Client: The target is the helix-turn-helix of a DnaA protein from Hyphomicrobiales.

Target sequence: MNRLNEDELYELSFRVCIAVVKESFNHIPVERIISPNHGEFDAYLARQIVLHLLVHEFGLVRTRIGKLIEVRRTALNASIRTIDNRLDDEDFAAQYRLWASRAKDLYLDKLAEAA

Starting nanobody: QVQLVESGGGSVQAGGSLRLSCAASGSISSFKAVAWFRQAPGKGREGVAVINKGAVLSDAVKGRFTISQDNAKNTLYLQMNSLKPEDTAMYYCAATTILISGSTVFNDENYYYWGQGTQVTVSS

Structure prediction before any mutation:
Amino acid sequence: MNRLNEDELYELSFRVCIAVVKESFNHIPVERIISPNHGEFDAYLARQIVLHLLVHEFGLVRTRIGKLIEVRRTALNASIRTIDNRLDDEDFAAQYRLWASRAKDLYLDKLAEAA
Amino acid sequence: QVQLVESGGGSVQAGGSLRLSCAASGSISSFKAVAWFRQAPGKGREGVAVINKGAVLSDAVKGRFTISQDNAKNTLYLQMNSLKPEDTAMYYCAATTILISGSTVFNDENYYYWGQGTQVTVSS
Repeated sequence: MNRLNEDELYELSFRVCIAVVKESFNHIPVERIISPNHGEFDAYLARQIVLHLLVHEFGLVRTRIGKLIEVRRTALNASIRTIDNRLDDEDFAAQYRLWASRAKDLYLDKLAEAA
Repeated sequence: QVQLVESGGGSVQAGGSLRLSCAASGSISSFKAVAWFRQAPGKGREGVAVINKGAVLSDAVKGRFTISQDNAKNTLYLQMNSLKPEDTAMYYCAATTILISGSTVFNDENYYYWGQGTQVTVSS
């Protein structure tokens, strides 16, 4: 039985995507993935991957994501296009599928009410 | 980039008062929520007080603690009155830039900015 409302499901989706992507960017604190500084290319990439997972793997609505983490629509759309282009590389695509699979598994684990 | 630094902790006898401060290195008003959490030895971290749209206090501290912020000084405060030994804990300032629901304001997993903590010890 799912006891989370829609806002809580968006919060959970964001947390699990962050946690999974951070495993590959362990040197970057979560707050820098959420709000990268200028010139922090790894942090920007991690953020773009998180945004892409939320939209394409979790099916979340872009305007609602923008409210959750204060990302502009144009920046969100640009992030999606950047990751779409990177997915043409077979090594990146393989890694992306691992992030997506792990995020979905973690999400389902967190949704479970079992003690 | 925003750093949170707590101060004002210390030792006090039961019934006493302390005021904790949390200085932010950036604009505190840009956060969607700012909060105090605490962790006693051997226990999990628990919410104490949050400002999101308004102040919310945990049941354990209602009537004794007050949370406030001064946006001009970029500082979050926790006024702690009528302190009890059970209030002994490491107190943490926390903040988030994501929009969190009222039912999750005390879920520490939604907070991504944390201070190092300040110890409060209440002796009988």

Consultant: Every structure and binding effect discussed here is a computer prediction, not a laboratory measurement.

Client: What happens with L99A and S101A, in the nanobody's CDR3?

Consultant: They bring a large predicted gain, and this mutant becomes the parent, the design that further mutations build on. A99 keeps the backbone-to-backbone hydrogen bond with target L68 and now also nestles against that residue. A101, like the serine, touches target D7 and bonds to E11 through its backbone. Small side chains may let the loop sit more snugly, though neither mutation can be credited alone.

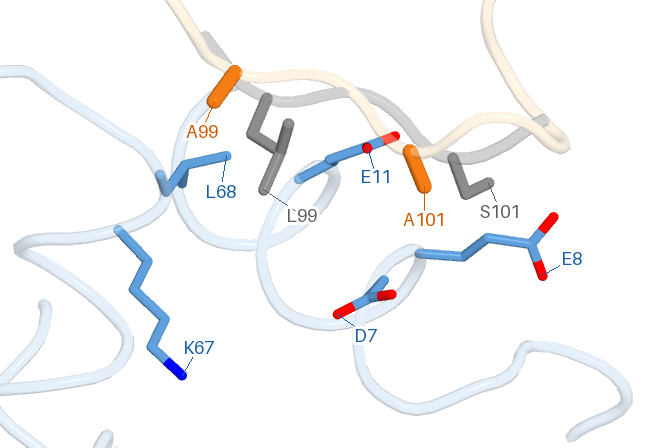
L99A and S101A near target D7, E11 and L68, with old side chains gray, new ones orange and target residues blue. Dashes in these pictures mark polar contacts in a single prediction; only those that persist from model to model count as bonds in the text.

Client: How about A55P in CDR2 with T104S in CDR3?

Consultant: The pair is predicted to be advantageous, and both are carried forward. Binder position 55 has no stable contact before or after. S104 keeps the hydrogen bond to target E11 but gives up threonine's packing against E8 and E11, while binder S103 gains a hydrogen bond to target N5. Losing the methyl may let the loop adjust, or proline may help indirectly by stiffening CDR2.

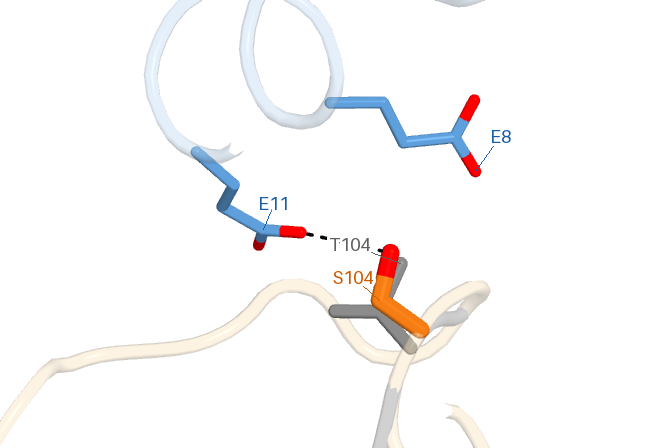
T104S beside target E8 and E11.

Client: And T97A, A99S and S104T, all in CDR3?

Consultant: That is a large predicted loss, so the parent stays. Position 97 remains at the fringe of the interface. S99 adds a hydrogen bond to the backbone of target K67, and T104 touches E8 again. However, binder A101 loses target D7, and binder S103 loses target N5. The new contacts may come at the cost of displacing the loop between them.

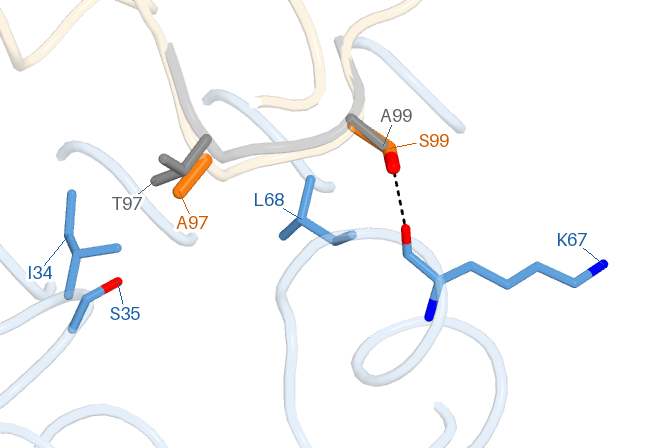
A99S and T97A with target I34, S35, K67 and L68.

Client: What do T97K and A101S do?

Consultant: They are predicted to be damaging and are dropped. K97 only grazes target I34, S35 and L68, as threonine does. S101 adds a hydrogen bond to target E11, but binder I98 loses contact with target L68. An extra hydrogen bond need not improve the whole interface.

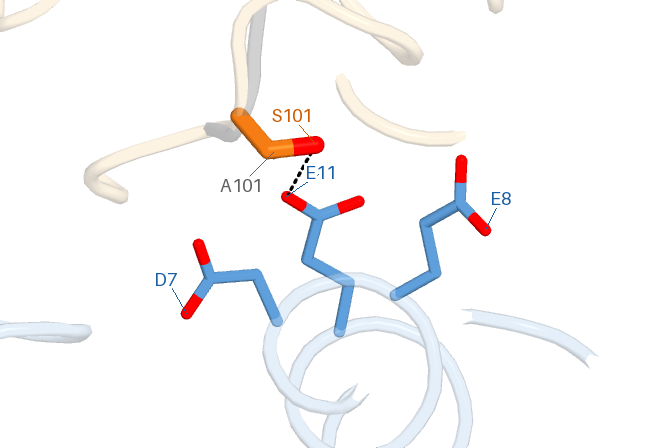
A101S with target D7, E8 and E11.

Client: What about A101G, S104Y and Y113F in the same loop?

Consultant: The predicted loss is large, and none is kept. The nanobody docks differently. Positions 101 and 104 leave target E11: G101 bonds to D89, and Y104 lies against R86 and D89. Position 113 moves from target E31 to H27. A flexible glycine and a bulky tyrosine may both fit poorly around E11.

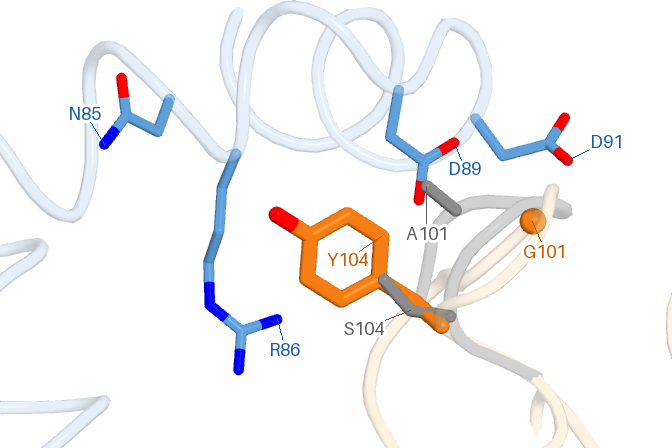
A101G and S104Y near target R86 and D89, with the parent overlaid on the mutant's pose.

Client: How does the mutant with A99V and Y112R fare?

Consultant: It is predicted to be severely damaging and is discarded. No reliable binding arrangement emerges, so only the parent's contacts offer clues. There, Y112 in CDR3 rests on target V30 and I34, a hydrophobic helical patch that probably suits a charged arginine poorly. Branched valine might also crowd the backbone bond to target L68.

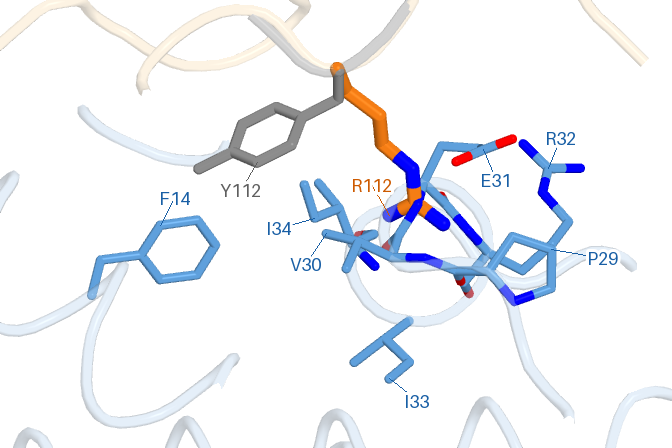
Y112R near target V30, E31 and I34, with the mutant placed in the parent's pose.

Client: Suppose CDR3 takes S103V, N107S and N110F?

Consultant: A large predicted loss follows, leaving the parent in place. Valine and phenylalanine side chains cannot reproduce the hydrogen bonds from S103 to target N5 and E8, or from N110 to target E11 and R15. In an altered pose, V103 meets target L12, and F110 meets R15, V16, A19 and K110. Position 107, formerly just brushing target R15, bonds to target K110. These contacts apparently cannot replace the polar network.

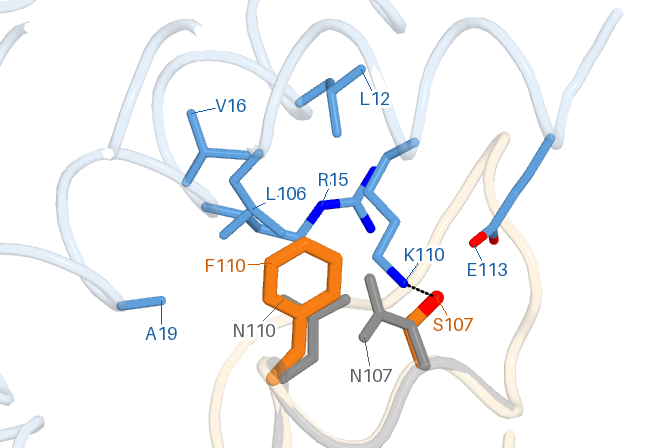
N110F and N107S near target R15, V16, A19 and K110, with the parent overlaid on the mutant's pose.

Client: What comes of T97I, I100M and S103R?

Consultant: A predicted loss, so they are set aside. I97 makes firmer contact with target I34. R103 trades serine's hydrogen bonds for a salt bridge with target E8 and a bond to the backbone of R3. But M100 hardly reaches target E11, which isoleucine lies against, and binder A101 loses its backbone bond to E11. Loosening the fit there may outweigh the additions.

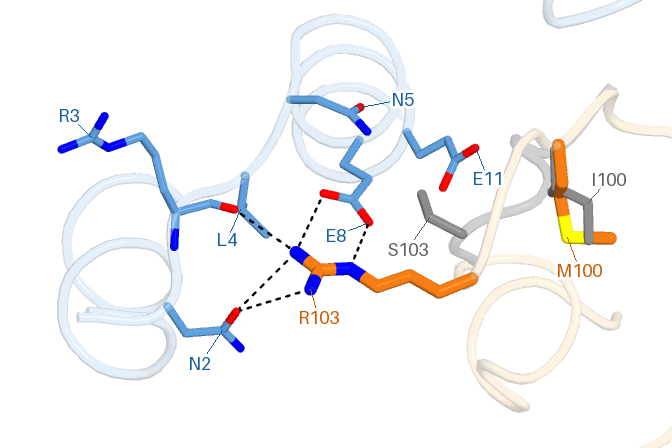
S103R and I100M with target R3, N5, E8 and E11.

Client: And N52L in CDR2, with I98L and G102E in CDR3?

Consultant: This mutant gives a predicted gain and becomes the parent. L98 still touches target F14, but its other partner is now I69 instead of L68. Leucine's shape may suit this hydrophobic patch between helices better. Positions 52 and 102 have no lasting target contact in either form, although indirect contributions remain possible.

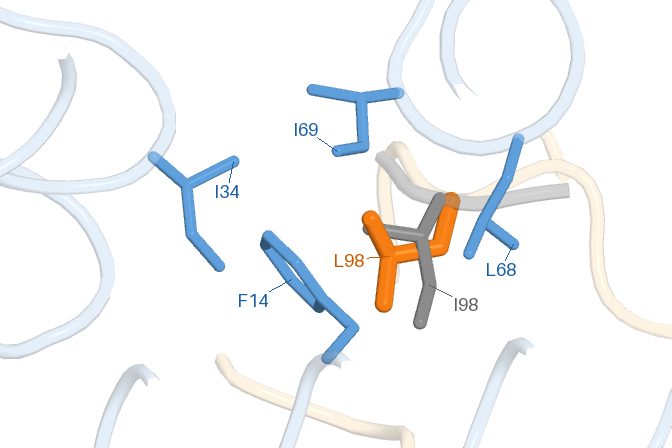
I98L among target F14, I34, L68 and I69.

Client: What is the effect of I100G, S103N and S104K?

Consultant: They are predicted to be very damaging and are not adopted. The nanobody cannot be placed with confidence. Glycine removes the side chain that leans on target E11, while both serines that bond to target N5, E8 and E11 give way to longer residues. Lysine might seem suited to this acidic surface, but fit may matter more than charge.

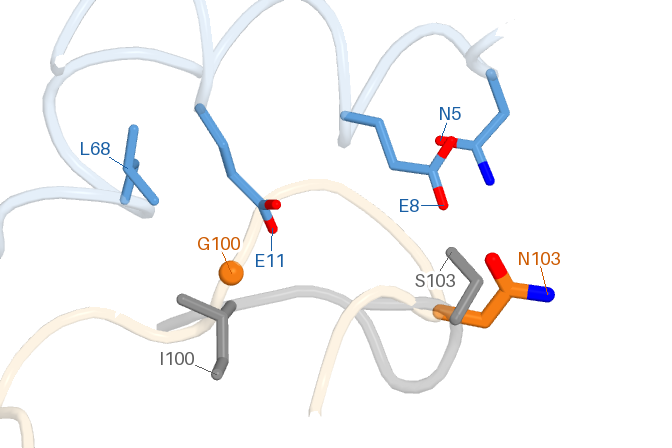
I100G and S103N near target N5, E8 and E11, with the mutant placed in the parent's pose.

Client: How do T97L, S103H and N110Q compare with the parent?

Consultant: They amount to a large predicted loss, and the parent stands. There is no dependable pose from which to read new contacts. Histidine and glutamine can still form hydrogen bonds, but perhaps not at the spacing that S103 offers target N5 and E8, or that N110 offers target E11 and R15. The part played by L97 is unclear.

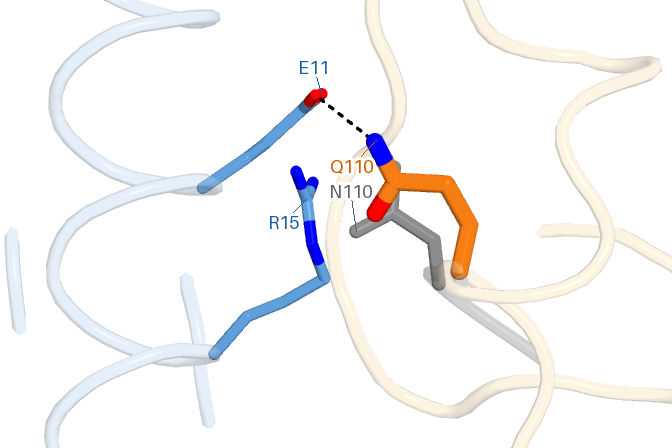
N110Q beside target E11 and R15.

Client: What about I100W together with S103V?

Consultant: That pair is predicted to be strongly damaging and is left behind. The docking becomes uncertain. Tryptophan may be too bulky for isoleucine's place against target E11, and valine lacks the hydroxyl that serine presents to target N5 and E8.

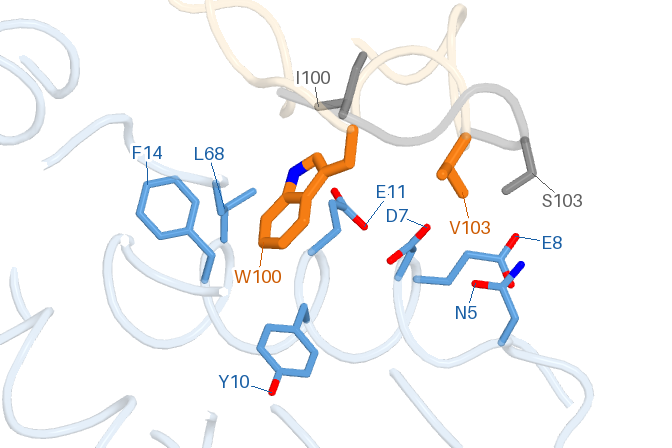
I100W and S103V with target N5, E8, Y10, E11 and F14.

Client: What if L98I, A99L and A101S restore the starting residues there?

Consultant: The result is a predicted loss, so the parent keeps its leucine and alanines. I98 touches target L68 as well as F14 and I69, and S101 adds a hydrogen bond to target E11. L99 retains the backbone bond to target L68 but loses alanine's packing. This fits the earlier hint that alanines suit 99 and 101, without isolating either.

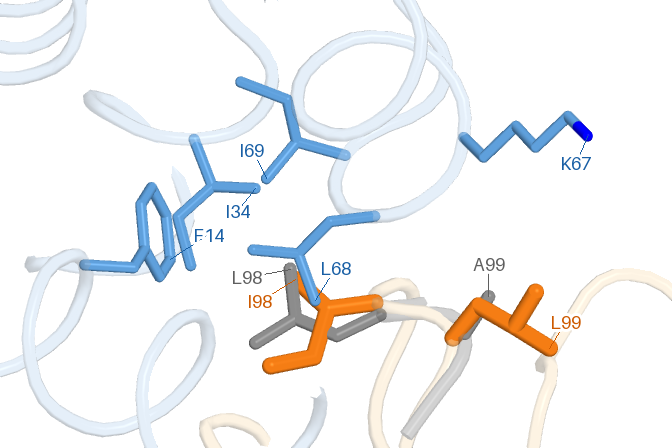
L98I and A99L with target F14, L68 and I69.

Client: And S104G with E109R, both in CDR3?

Consultant: They cause a large predicted loss and are rejected. No convincing complex forms in the model. In the parent, E109 makes salt bridges with target R15 and K110, so arginine would probably turn attraction into repulsion. Glycine also removes the hydroxyl that S104 offers target E11.

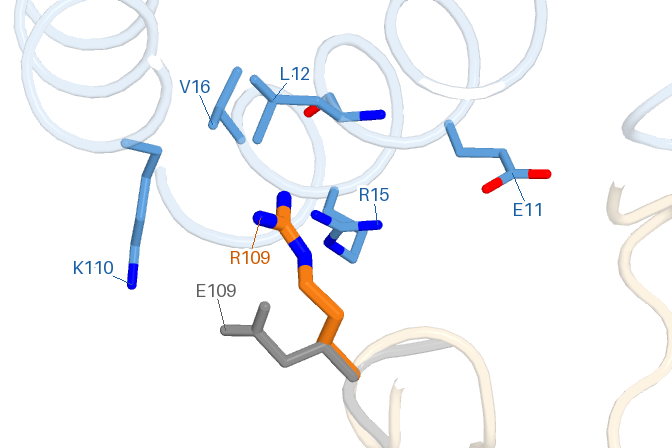
E109R near target R15 and K110, with the mutant placed in the parent's pose.

Client: Where do I100V and N110D lead?

Consultant: To a large predicted loss, with the parent retained. The mutant's placement is unresolved. N110 bonds to both acidic E11 and basic R15 on the target, which suits an amide that can donate and accept hydrogen bonds. Aspartate lacks the donor and may repel E11, while the shorter valine may cover E11 less well.

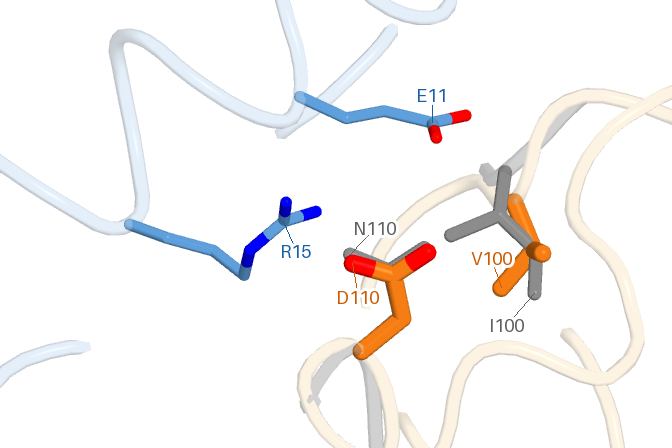
N110D and I100V near target E11 and R15, with the mutant placed in the parent's pose.

Client: How about L98N and Y112W?

Consultant: This combination is predicted to be highly damaging and goes no further. It yields no trustworthy pose. Asparagine puts a polar group where leucine meets target F14 and I69, and tryptophan may overfill tyrosine's place on target V30 and I34. Either could be responsible.

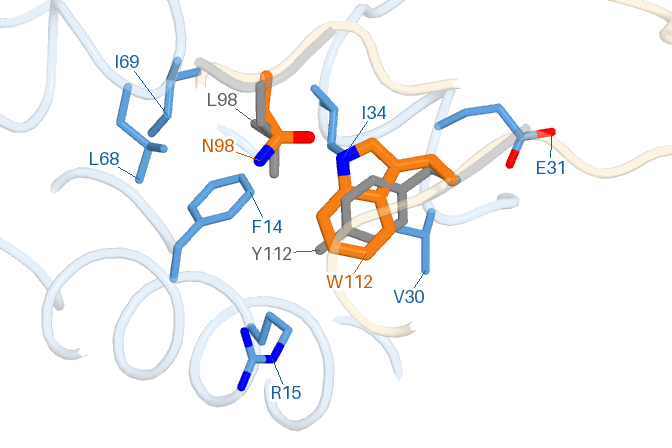
Y112W and L98N near target F14, V30, I34 and I69, with the mutant placed in the parent's pose.

Client: What happens with L98Y and Y113F?

Consultant: The mutant shows a large predicted loss and does not replace the parent. Y98 keeps target F14 and exchanges I69 for L68, while F113 lies against target E31 just as tyrosine does. These modest contact changes do not explain the size of the loss.

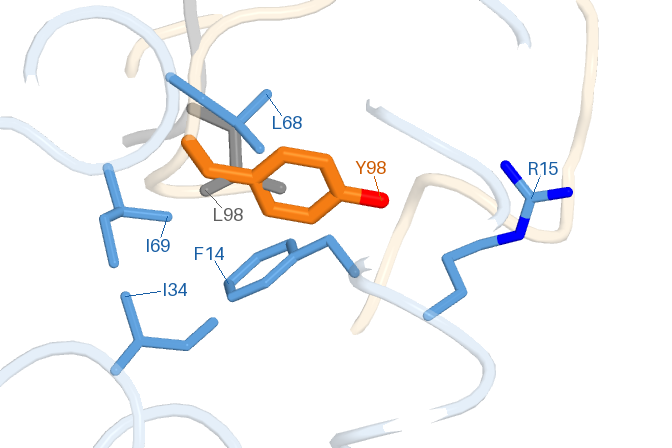
L98Y among target F14, L68 and I69.

Client: Which design is best overall?

Consultant: The one carrying N52L, A55P, I98L, L99A, S101A, G102E and T104S. It shows a large predicted gain over the start, and its interface is modelled with confidence.

Final nanobody: QVQLVESGGGSVQAGGSLRLSCAASGSISSFKAVAWFRQAPGKGREGVAVILKGPVLSDAVKGRFTISQDNAKNTLYLQMNSLKPEDTAMYYCAATTLAIAESSVFNDENYYYWGQGTQVTVSS

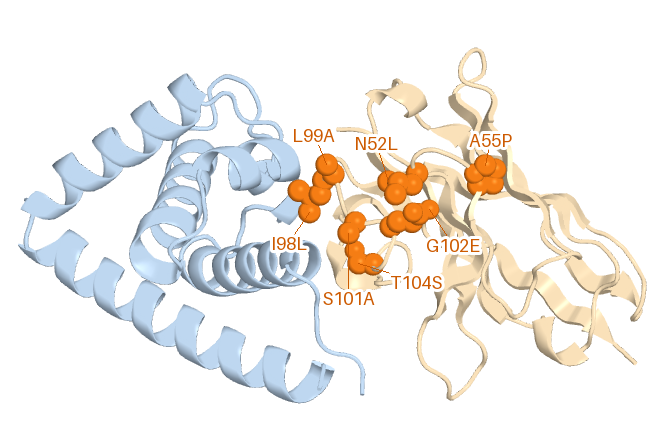
The final complex, with the target pale blue, the binder pale orange and side chains that differ from the start as orange spheres.

Client: So what does this target want from a binder?

Consultant: The predictions favor an interface carried by CDR3, although the mutations come in groups, so preferences at single positions are inferences. On the hydrophobic side, they favor leucine at 98 against target F14 and I69, and tyrosine at 112 against target V30 and I34, with binder Y113 resting on target E31. Alanine suits 99 and 101, where the backbone supplies the hydrogen bonds to target L68 and E11.

Target E11 is the polar hub, also met by the binder's I100, S104 and N110. The favored side chains around it are isoleucine at 100, small hydroxyls at 103 and 104, with S103 reaching target N5 and E8, and a short neutral amide at 110 linking target E11 and R15. Matching charges complete the interface: binder E109 pairs with target R15 and K110, and binder K32, never varied, pairs with target E70.

The predictions argue against combinations that enlarge the small residues, put a polar or aromatic side chain at 98, replace I100, N110 or either contacting tyrosine, or reverse the charge at 109. They favor preserving the close fit around target E11 and F14 over adding contacts at its edges.